The target was the UPF0213 protein in the VLF1-GP41 intergenic region, from Alphabaculovirus.

Target sequence: MATTLYTNKVWCVYILRQDNGKLYTGITSNLNRRIKQHSNKQGAKCLRNATNLRLVYHSASAYDYNTAARMEYNLKRKCSKYFKLRLIKAKPLLLHKFLLANKL

Starting nanobody, numbered sequentially along the chain: EVQLVESGGGLVQPGGSLRLSCAASGFTIGPYAMAWYRQAPGKGRELVAGITSNGSPDYADSVKGRFTISRDNAKNTLYLQMNSLRPEDTAVYYCAALRNYVVYYGNLEHWGQGTLVTVSS

The two are predicted to dock like this:
Amino acid sequence: MATTLYTNKVWCVYILRQDNGKLYTGITSNLNRRIKQHSNKQGAKCLRNATNLRLVYHSASAYDYNTAARMEYNLKRKCSKYFKLRLIKAKPLLLHKFLLANKL
Amino acid sequence: EVQLVESGGGLVQPGGSLRLSCAASGFTIGPYAMAWYRQAPGKGRELVAGITSNGSPDYADSVKGRFTISRDNAKNTLYLQMNSLRPEDTAVYYCAALRNYVVYYGNLEHWGQGTLVTVSS
Repeated sequence: MATTLYTNKVWCVYILRQDNGKLYTGITSNLNRRIKQHSNKQGAKCLRNATNLRLVYHSASAYDYNTAARMEYNLKRKCSKYFKLRLIKAKPLLLHKFLLANKL
Repeated sequence: EVQLVESGGGLVQPGGSLRLSCAASGFTIGPYAMAWYRQAPGKGRELVAGITSNGSPDYADSVKGRFTISRDNAKNTLYLQMNSLRPEDTAVYYCAALRNYVVYYGNLEHWGQGTLVTVSS
């Protein structure tokens, strides 16, 4: 296969919620596999002691890696928890359009 | 067993039209966001169009104005009307069901096997 993972537009952005209400933002090219890794405590180190992780949002798998990573960074570093809760409620398929509409 | 089965692909000349169908069985599409993806030979898979569970559509820029996604929850079927087809639209087209509700376990995405669309003079 000549196609590289980073040039494919198959990445999505997702948000998990912990029992304590903390939100975790991530990206993946295979959502089913990544969520299974988190449920088996093989995901991010900051989540290994968390209980009852819930997937509360994911975008369509529509982005190359660099675009997904930029959106992930913006959500982690430039967005309040309140904004992320609005995003989760809105459930946009094309996350980049939602972020653009909110000047992000 | 969960299945998504695409149909309606074929050979068409540039400027022509095709309508793709995706019939779901083993689950109801109502609570799912639904989408069409395509994969051209030697290329990565890309989103073409998506539609939310409440019927709000969205499109890749490359197909906006030419393609229309729709769903018929009563018939458990997703559609893609493709007009003004171009050679660069040649690809295998895949139907996907994308759960966007909270789910801890189980499959979050279901995929079809694909239908080939060839646009060539």

All structures and effects described here were predicted by computation, and none was measured in the laboratory.

The first mutant, Asn107→Pro in the binder's CDR3, had lower predicted affinity than the starting design. Asn107 had only grazed target Asn32, and with proline the binder could not be placed reliably. Proline restricts the backbone, so the cost may have come from loop shape. The starting design remained the incumbent.

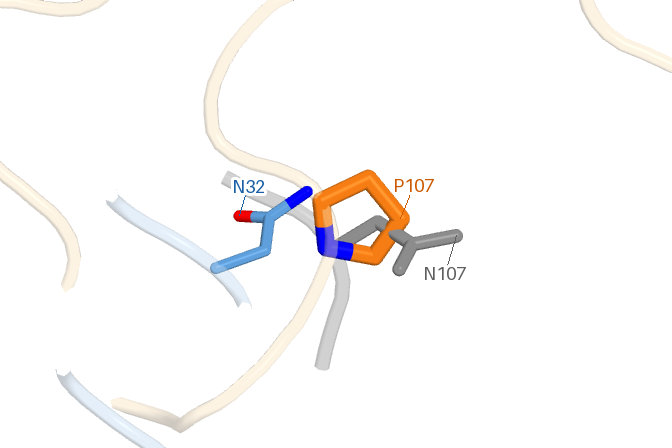
Asn107→Pro beside target Asn32, with the old side chain in gray, the new one in orange and target residues in blue. Each close-up shows one of several predicted models, with close polar atoms joined by dashes; some don't hold up in repeat predictions, and the text doesn't count them.

Pairing Arg99→Gln with Asn107→Pro in CDR3 was expected to enhance affinity, and this mutant became the incumbent. Gln99 kept arginine's backbone hydrogen bond to target His58, while Pro107 only brushed target Asn32. Comparison with the first mutant showed that glutamine helped when proline was present, although these unchanged contacts did not reveal why.

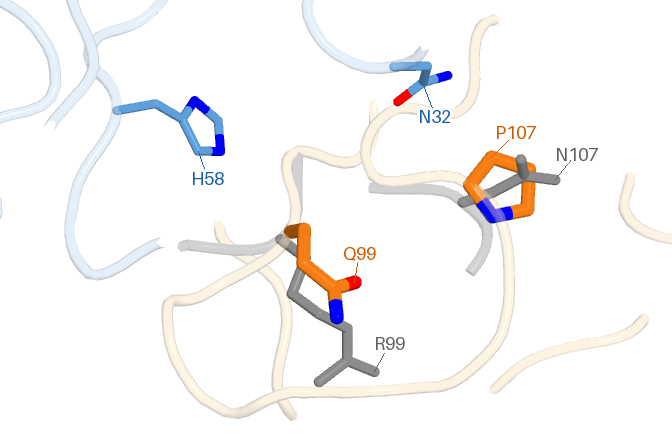
Arg99→Gln and Asn107→Pro with target Asn32 and His58.

Val102→Leu, also in CDR3, lowered predicted affinity and was not kept. Val102 had rested against target Arg54, Leu55 and Val56 in the starting design but had no stable partner in the incumbent. The longer leucine found none either, and the binder shifted on the target.

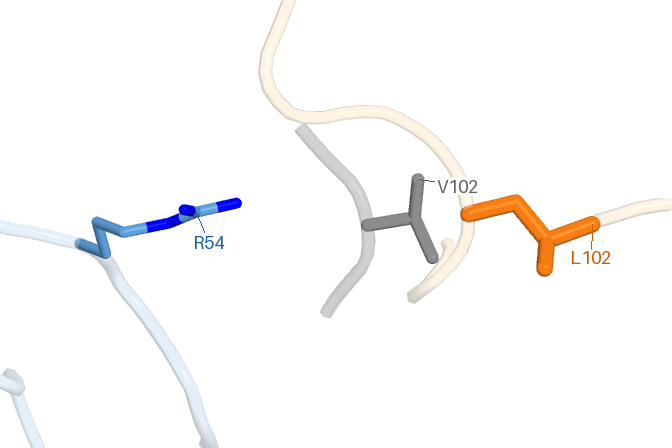
Val102→Leu near target Arg54.

The next mutant combined Ile51→Met and Asp58→Trp in CDR2 with Val102→Leu, and was expected to reduce affinity. No dependable binding arrangement emerged. In the incumbent, Ile51 had skimmed target Leu93, while Asp58 had lain against target Leu94 and formed a salt bridge with target Lys97. Trading that charge pair for a bulky neutral ring was a plausible cost, but the mutations were not separated. All three were dropped.

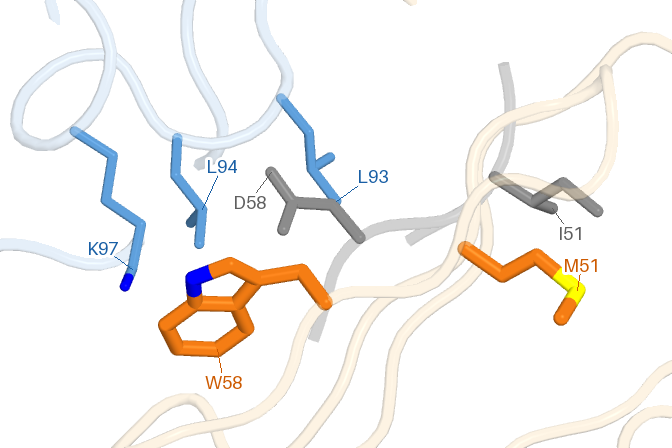
Asp58→Trp and Ile51→Met with target Leu93, Leu94 and Lys97.

With Gln99→Asp alone, predicted affinity was far lower, so glutamine stayed. The Gln99 backbone had been hydrogen-bonded to target His58, whereas the mutant had no reliable placement. Aspartate offers the same backbone atoms, which suggested that its shorter, charged side chain was poorly accommodated by the loop as it then stood.

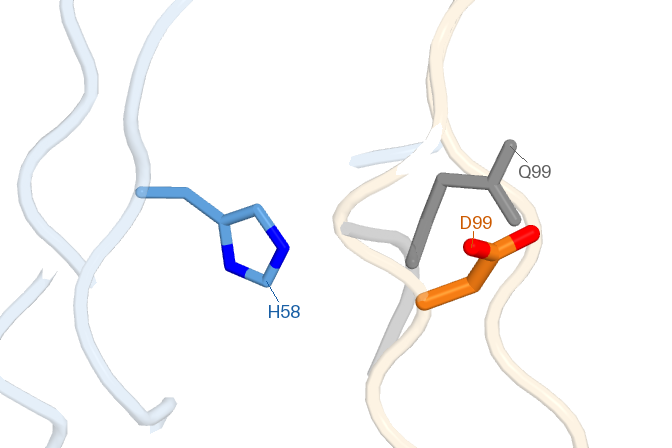
Gln99→Asp beside target His58.

Leu98→Ile in CDR3 left predicted affinity essentially unchanged, and the incumbent stood. Leucine had packed against target Ala60, while isoleucine made only glancing contact with target His58, Ala60 and Leu93. The binder moved, bringing its Val102 onto target Leu55 and taking its Tyr101 off target Lys91. That gain and loss may have cancelled out.

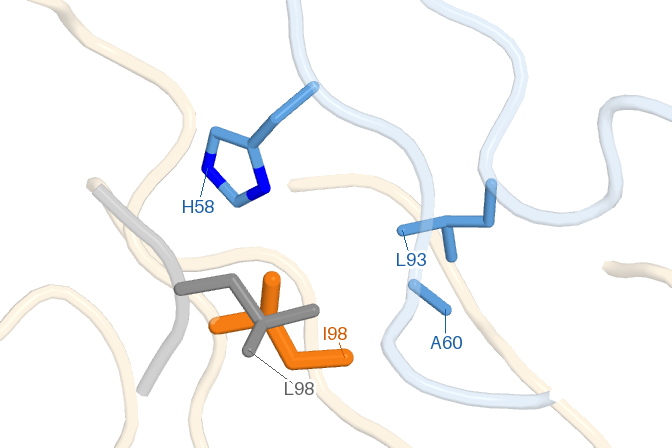
Leu98→Ile among target His58, Ala60 and Leu93.

Three CDR3 mutations together, Gln99→Asp, Asn100→Leu and Val102→Leu, gave higher predicted affinity and were all carried forward. Asp99 retained the backbone bond to target His58. Positions 100 and 102 had lacked stable partners, but now Leu100 lay against Leu93 in a target loop, and Leu102 against Leu55 and Val56 on a target strand. The binder also repositioned, bringing its framework Glu46 against target Lys9.

Covering these nonpolar patches with leucines probably helped. However, Gln99→Asp and Val102→Leu had each been unfavorable alone, and Asn100→Leu had not been tried separately, so the credit belonged to the combination.

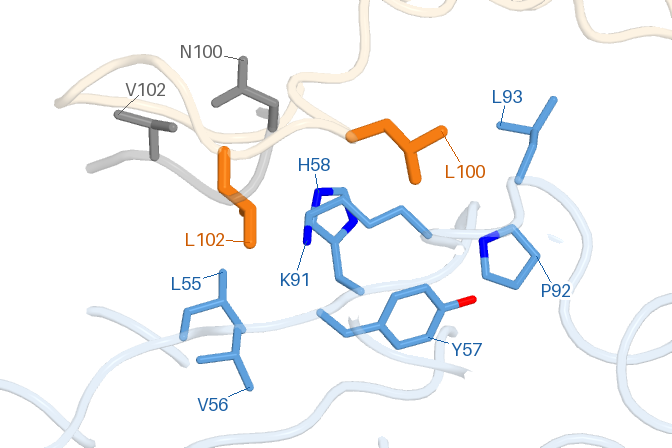
Val102→Leu and Asn100→Leu with target Leu55 through His58 and Lys91 through Leu93.

On this new incumbent, Leu100→Glu was expected to reduce affinity sharply. Packing against target Leu93 gave way to a faint contact with target Lys91, and a new hydrogen bond from the backbone of binder Tyr59 to target Lys97 did not compensate. Despite the nearby lysine, this site appeared to favor a hydrophobic side chain over a carboxylate. Leu100 was retained.

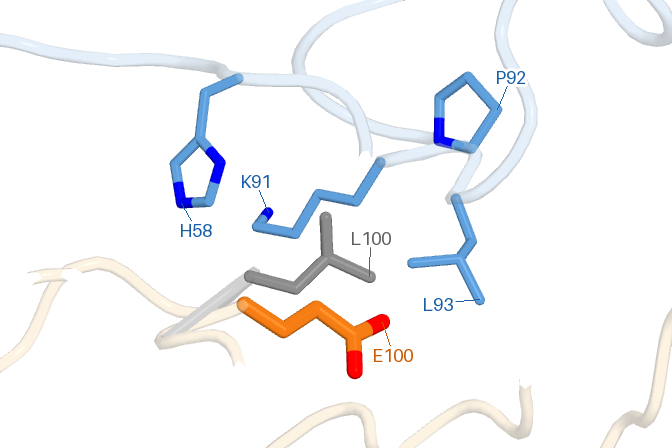
Leu100→Glu with target His58, Lys91, Pro92 and Leu93.

Asp99→Leu gave much lower predicted affinity and was discarded. The backbone bond to target His58 dwindled to a marginal contact as the binder shifted. Binder Arg45 lost its backbone hydrogen bond with target Lys9, Glu46 came off the same lysine, and Leu100 left target Leu93. New contacts from binder Tyr59 to target Lys97 and binder Tyr104 to target Arg54 were not enough. The side chain at 99 therefore seemed to influence how the whole binder sat.

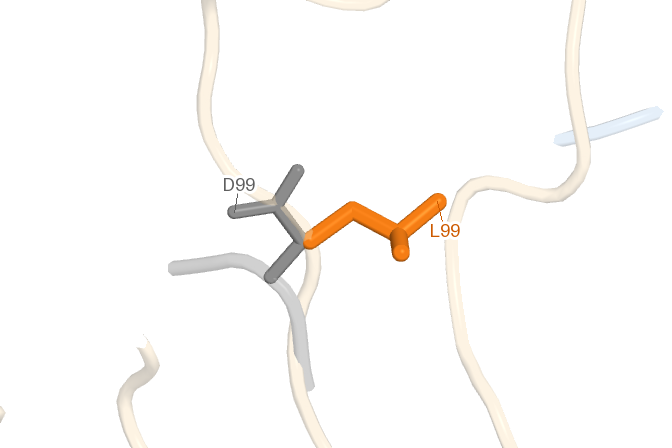
Asp99→Leu in the binder's CDR3.

When Asp58→Trp was combined with Glu109→Leu in CDR3, predicted affinity was far lower, and neither was kept. Asp58 had packed against target Leu94 and Lys97 and paired with the lysine's charge, while Glu109 had hydrogen-bonded to target Ser61. Neither replacement could reproduce a carboxylate's interactions, and the complex could no longer be modelled with confidence. How the loss divided between them was unknown.

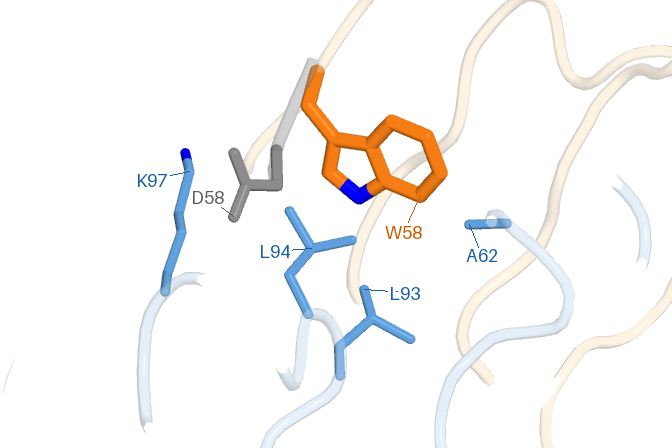
Asp58→Trp with target Ala62, Leu93, Leu94 and Lys97.

Glu109→Ile by itself was expected to reduce affinity greatly, leaving the incumbent in place. An isoleucine side chain cannot make the hydrogen bond to target Ser61, and again the binder found no convincing position. A nonpolar replacement at 109 was thus enough to cause a large loss with Asp58 intact, suggesting that this site needed a polar group.

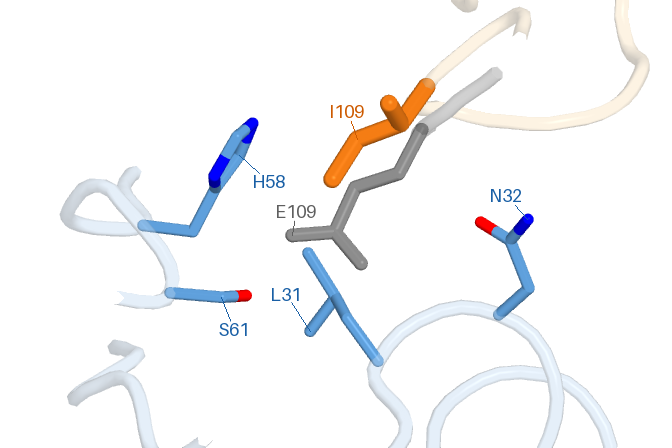
Glu109→Ile with target Leu31, Asn32, His58 and Ser61.

In CDR2, Gly50→Ile lowered predicted affinity and was not adopted. Glycine had scarcely reached target Leu93, whereas isoleucine packed against it. Binder Tyr37 also gained contact with target Val10, and binder Leu100 with target His58, but Asp58 lost its packing against target Lys97. The added bulk may have disturbed the fit of CDR2 by more than the extra contacts were worth.

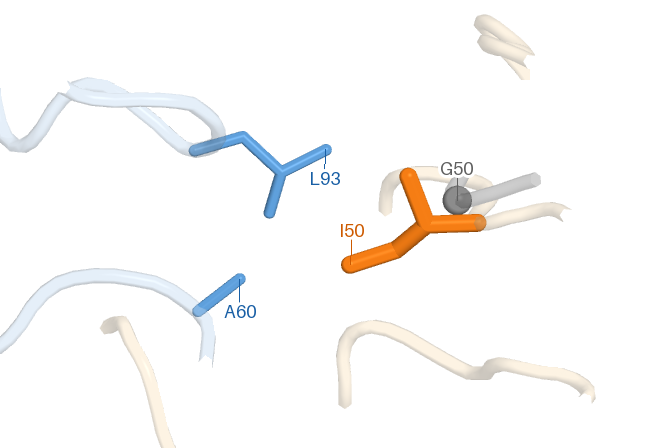
Gly50→Ile near target Ala60 and Leu93.

Predicted affinity was higher with Tyr104→Ser in CDR3, and this mutant became the incumbent. Although Tyr104 had touched the target in the starting design, it had no persistent contact by this stage, and serine made none. The contacts did not explain the gain, though a small polar residue may have suited the loop better than an unused aromatic ring.

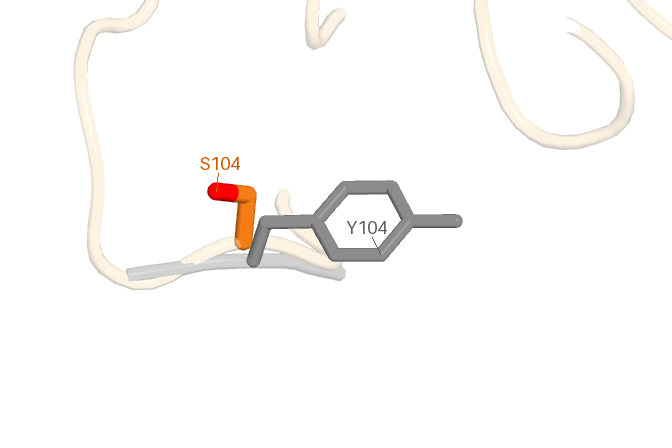
Tyr104→Ser in the binder's CDR3.

Asp99→Glu was expected to reduce affinity substantially, so aspartate stayed. Both the negative charge and the backbone bond to target His58 survived. Elsewhere, binder Leu100 gained target His58 but lost target Pro92, and binder Glu109 came away from target Leu31. One extra methylene apparently sufficed to disturb neighboring packing, implying that charge alone did not account for aspartate's fit.

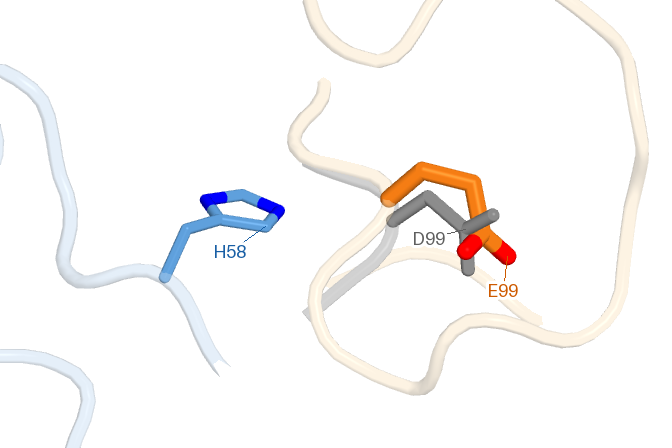
Asp99→Glu beside target His58.

A mutant carrying Asp99→Arg, Leu100→Phe and Pro107→Leu had far lower predicted affinity and was set aside. Arg99 kept the backbone bond to target His58, and Leu107, like proline, only grazed target Asn32. Phe100 lay against target His58 and Leu93 instead of Pro92 and Leu93, while binder Leu102 lost target Leu55 and Val56. Uncovering that hydrophobic patch probably mattered, but no single mutation could be blamed.

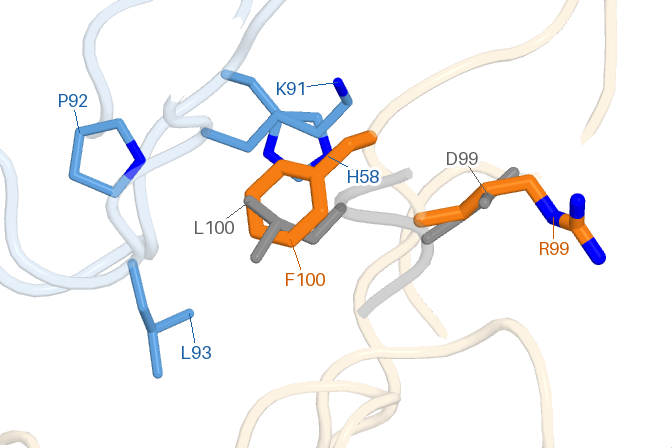
Leu100→Phe and Asp99→Arg with target His58, Lys91, Pro92 and Leu93.

Together, Asp58→Glu, Leu100→Glu and Tyr105→Asp were expected to reduce affinity markedly, and the incumbent held. Glu58 preserved the salt bridge to target Lys97 and the contact with Leu94, though it no longer packed against the lysine. CDR3 position 105 had no lasting contact before or after. Glu100 gave up target Pro92 and Leu93 for light touches on His58 and Lys91, and its earlier cost as a single mutation made it the likeliest cause.

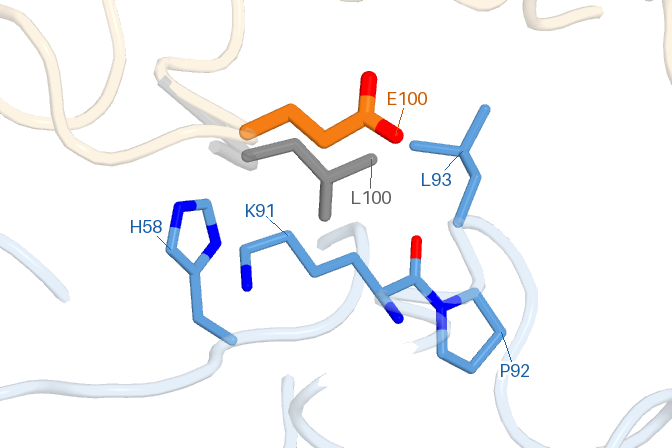
Leu100→Glu among target His58, Lys91, Pro92 and Leu93.

For Asp58→Glu combined with Leu100→Asp and Leu102→Ser, predicted affinity was much lower, and none was retained. The modelled complex was too uncertain for its contacts to be read. The leucines had covered target Pro92, Leu93, Leu55 and Val56, surfaces that short polar side chains would probably suit poorly, although a contribution from Glu58 could not be excluded.

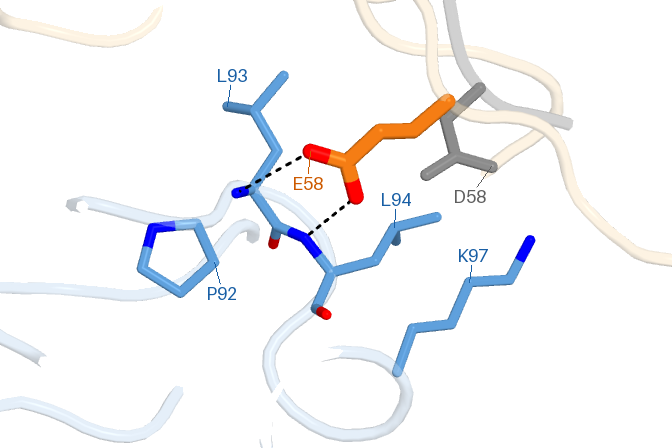
Asp58→Glu with target Pro92, Leu93, Leu94 and Lys97.

Asp99→Tyr with Leu108→Ile in CDR3 lowered predicted affinity steeply, and the pair was rejected. Their backbone bonds to target His58 and Asn32, respectively, persisted. Ile108 still met target Leu31 and Leu55 but exchanged Ile35, on the target helix, for His58. Binder Leu100 lost target Pro92 and Leu93, and binder Leu102 lost target Leu55. Either the large ring at 99 or the altered branching at 108 could have unsettled the loop.

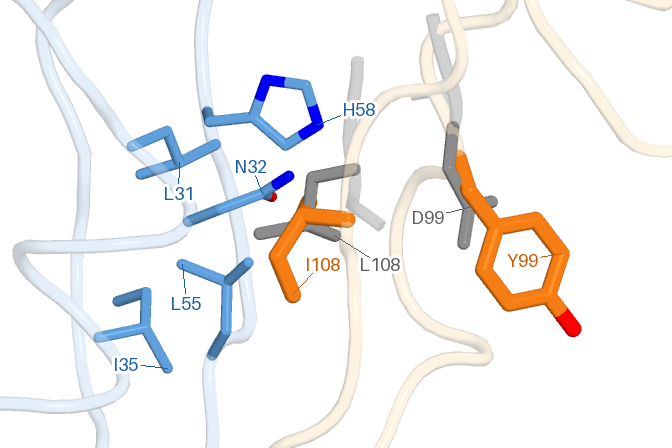
Leu108→Ile and Asp99→Tyr with target Leu31, Asn32, Ile35, Leu55 and His58.

Leu98→Ile, tried again on the current incumbent, was expected to enhance affinity and was kept. As before, packing against target Ala60 gave way to light contact with target His58, Ala60 and Leu93. This time binder Glu46 also gained a salt bridge with target Lys9. The benefit may therefore have been indirect, depending on the intervening CDR3 mutations and the way they had seated the framework.

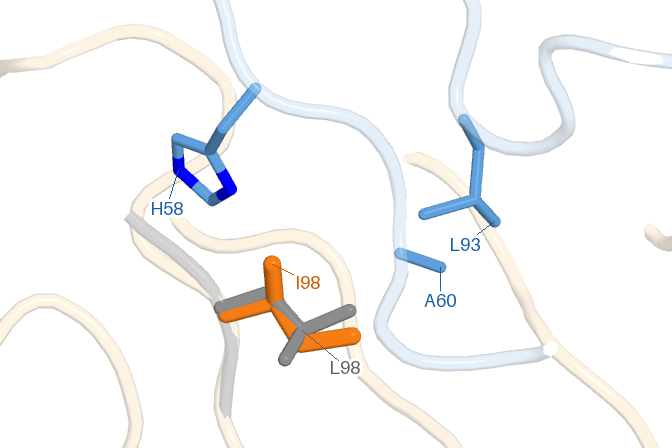
Leu98→Ile with target His58, Ala60 and Leu93.

That mutant was the best design overall, with a confidently modelled interface and far higher predicted affinity than the start. It carried Leu98→Ile, Arg99→Asp, Asn100→Leu, Val102→Leu, Tyr104→Ser and Asn107→Pro.

Final sequence: EVQLVESGGGLVQPGGSLRLSCAASGFTIGPYAMAWYRQAPGKGRELVAGITSNGSPDYADSVKGRFTISRDNAKNTLYLQMNSLRPEDTAVYYCAAIDLYLVSYGPLEHWGQGTLVTVSS

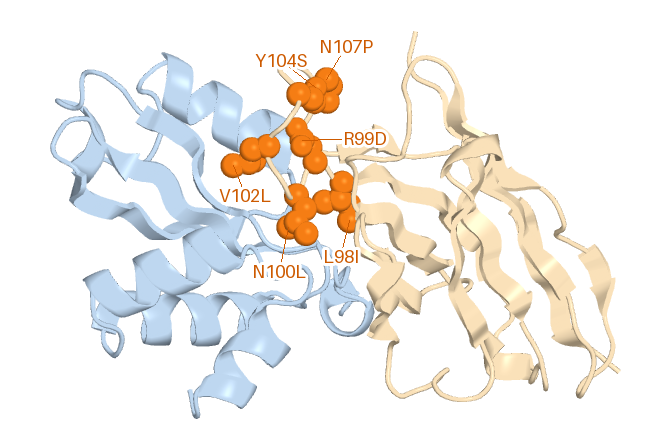
The whole final complex, with the target in pale blue, the binder in pale orange and side chains that differ from the start as orange spheres.

The predictions favored a binder whose CDR3 laid aliphatic side chains on the target's hydrophobic patches: Leu100 on Pro92 and Leu93, Leu102 on Leu55 and Val56, and Leu108 on Leu31, Ile35 and Leu55. They also favored keeping acidic residues where these had partners, with binder Asp58 at target Lys97, Glu46 at target Lys9 and Glu109 at target Ser61. Backbone hydrogen bonds tied binder position 99 to target His58, and positions 108 and 109 to target Asn32. Framework Tyr37, Arg45 and Leu47 met the target loops around Val10 and Ser61, although alternatives there were never tested.

Once Leu100 and Leu102 were present, aspartate was the best residue tried at binder position 99, and isoleucine at 98 and serine at 104 were preferred despite little or no direct contact. In that setting the predictions argued against larger side chains at 99, acidic ones at 100, nonpolar ones at 109 and added bulk at 50. Tryptophan at 58 also fared poorly, though it was seen only in combinations. These preferences depended on the surrounding loop, since mutations that had been neutral or unfavorable alone later formed part of the design with the highest predicted affinity.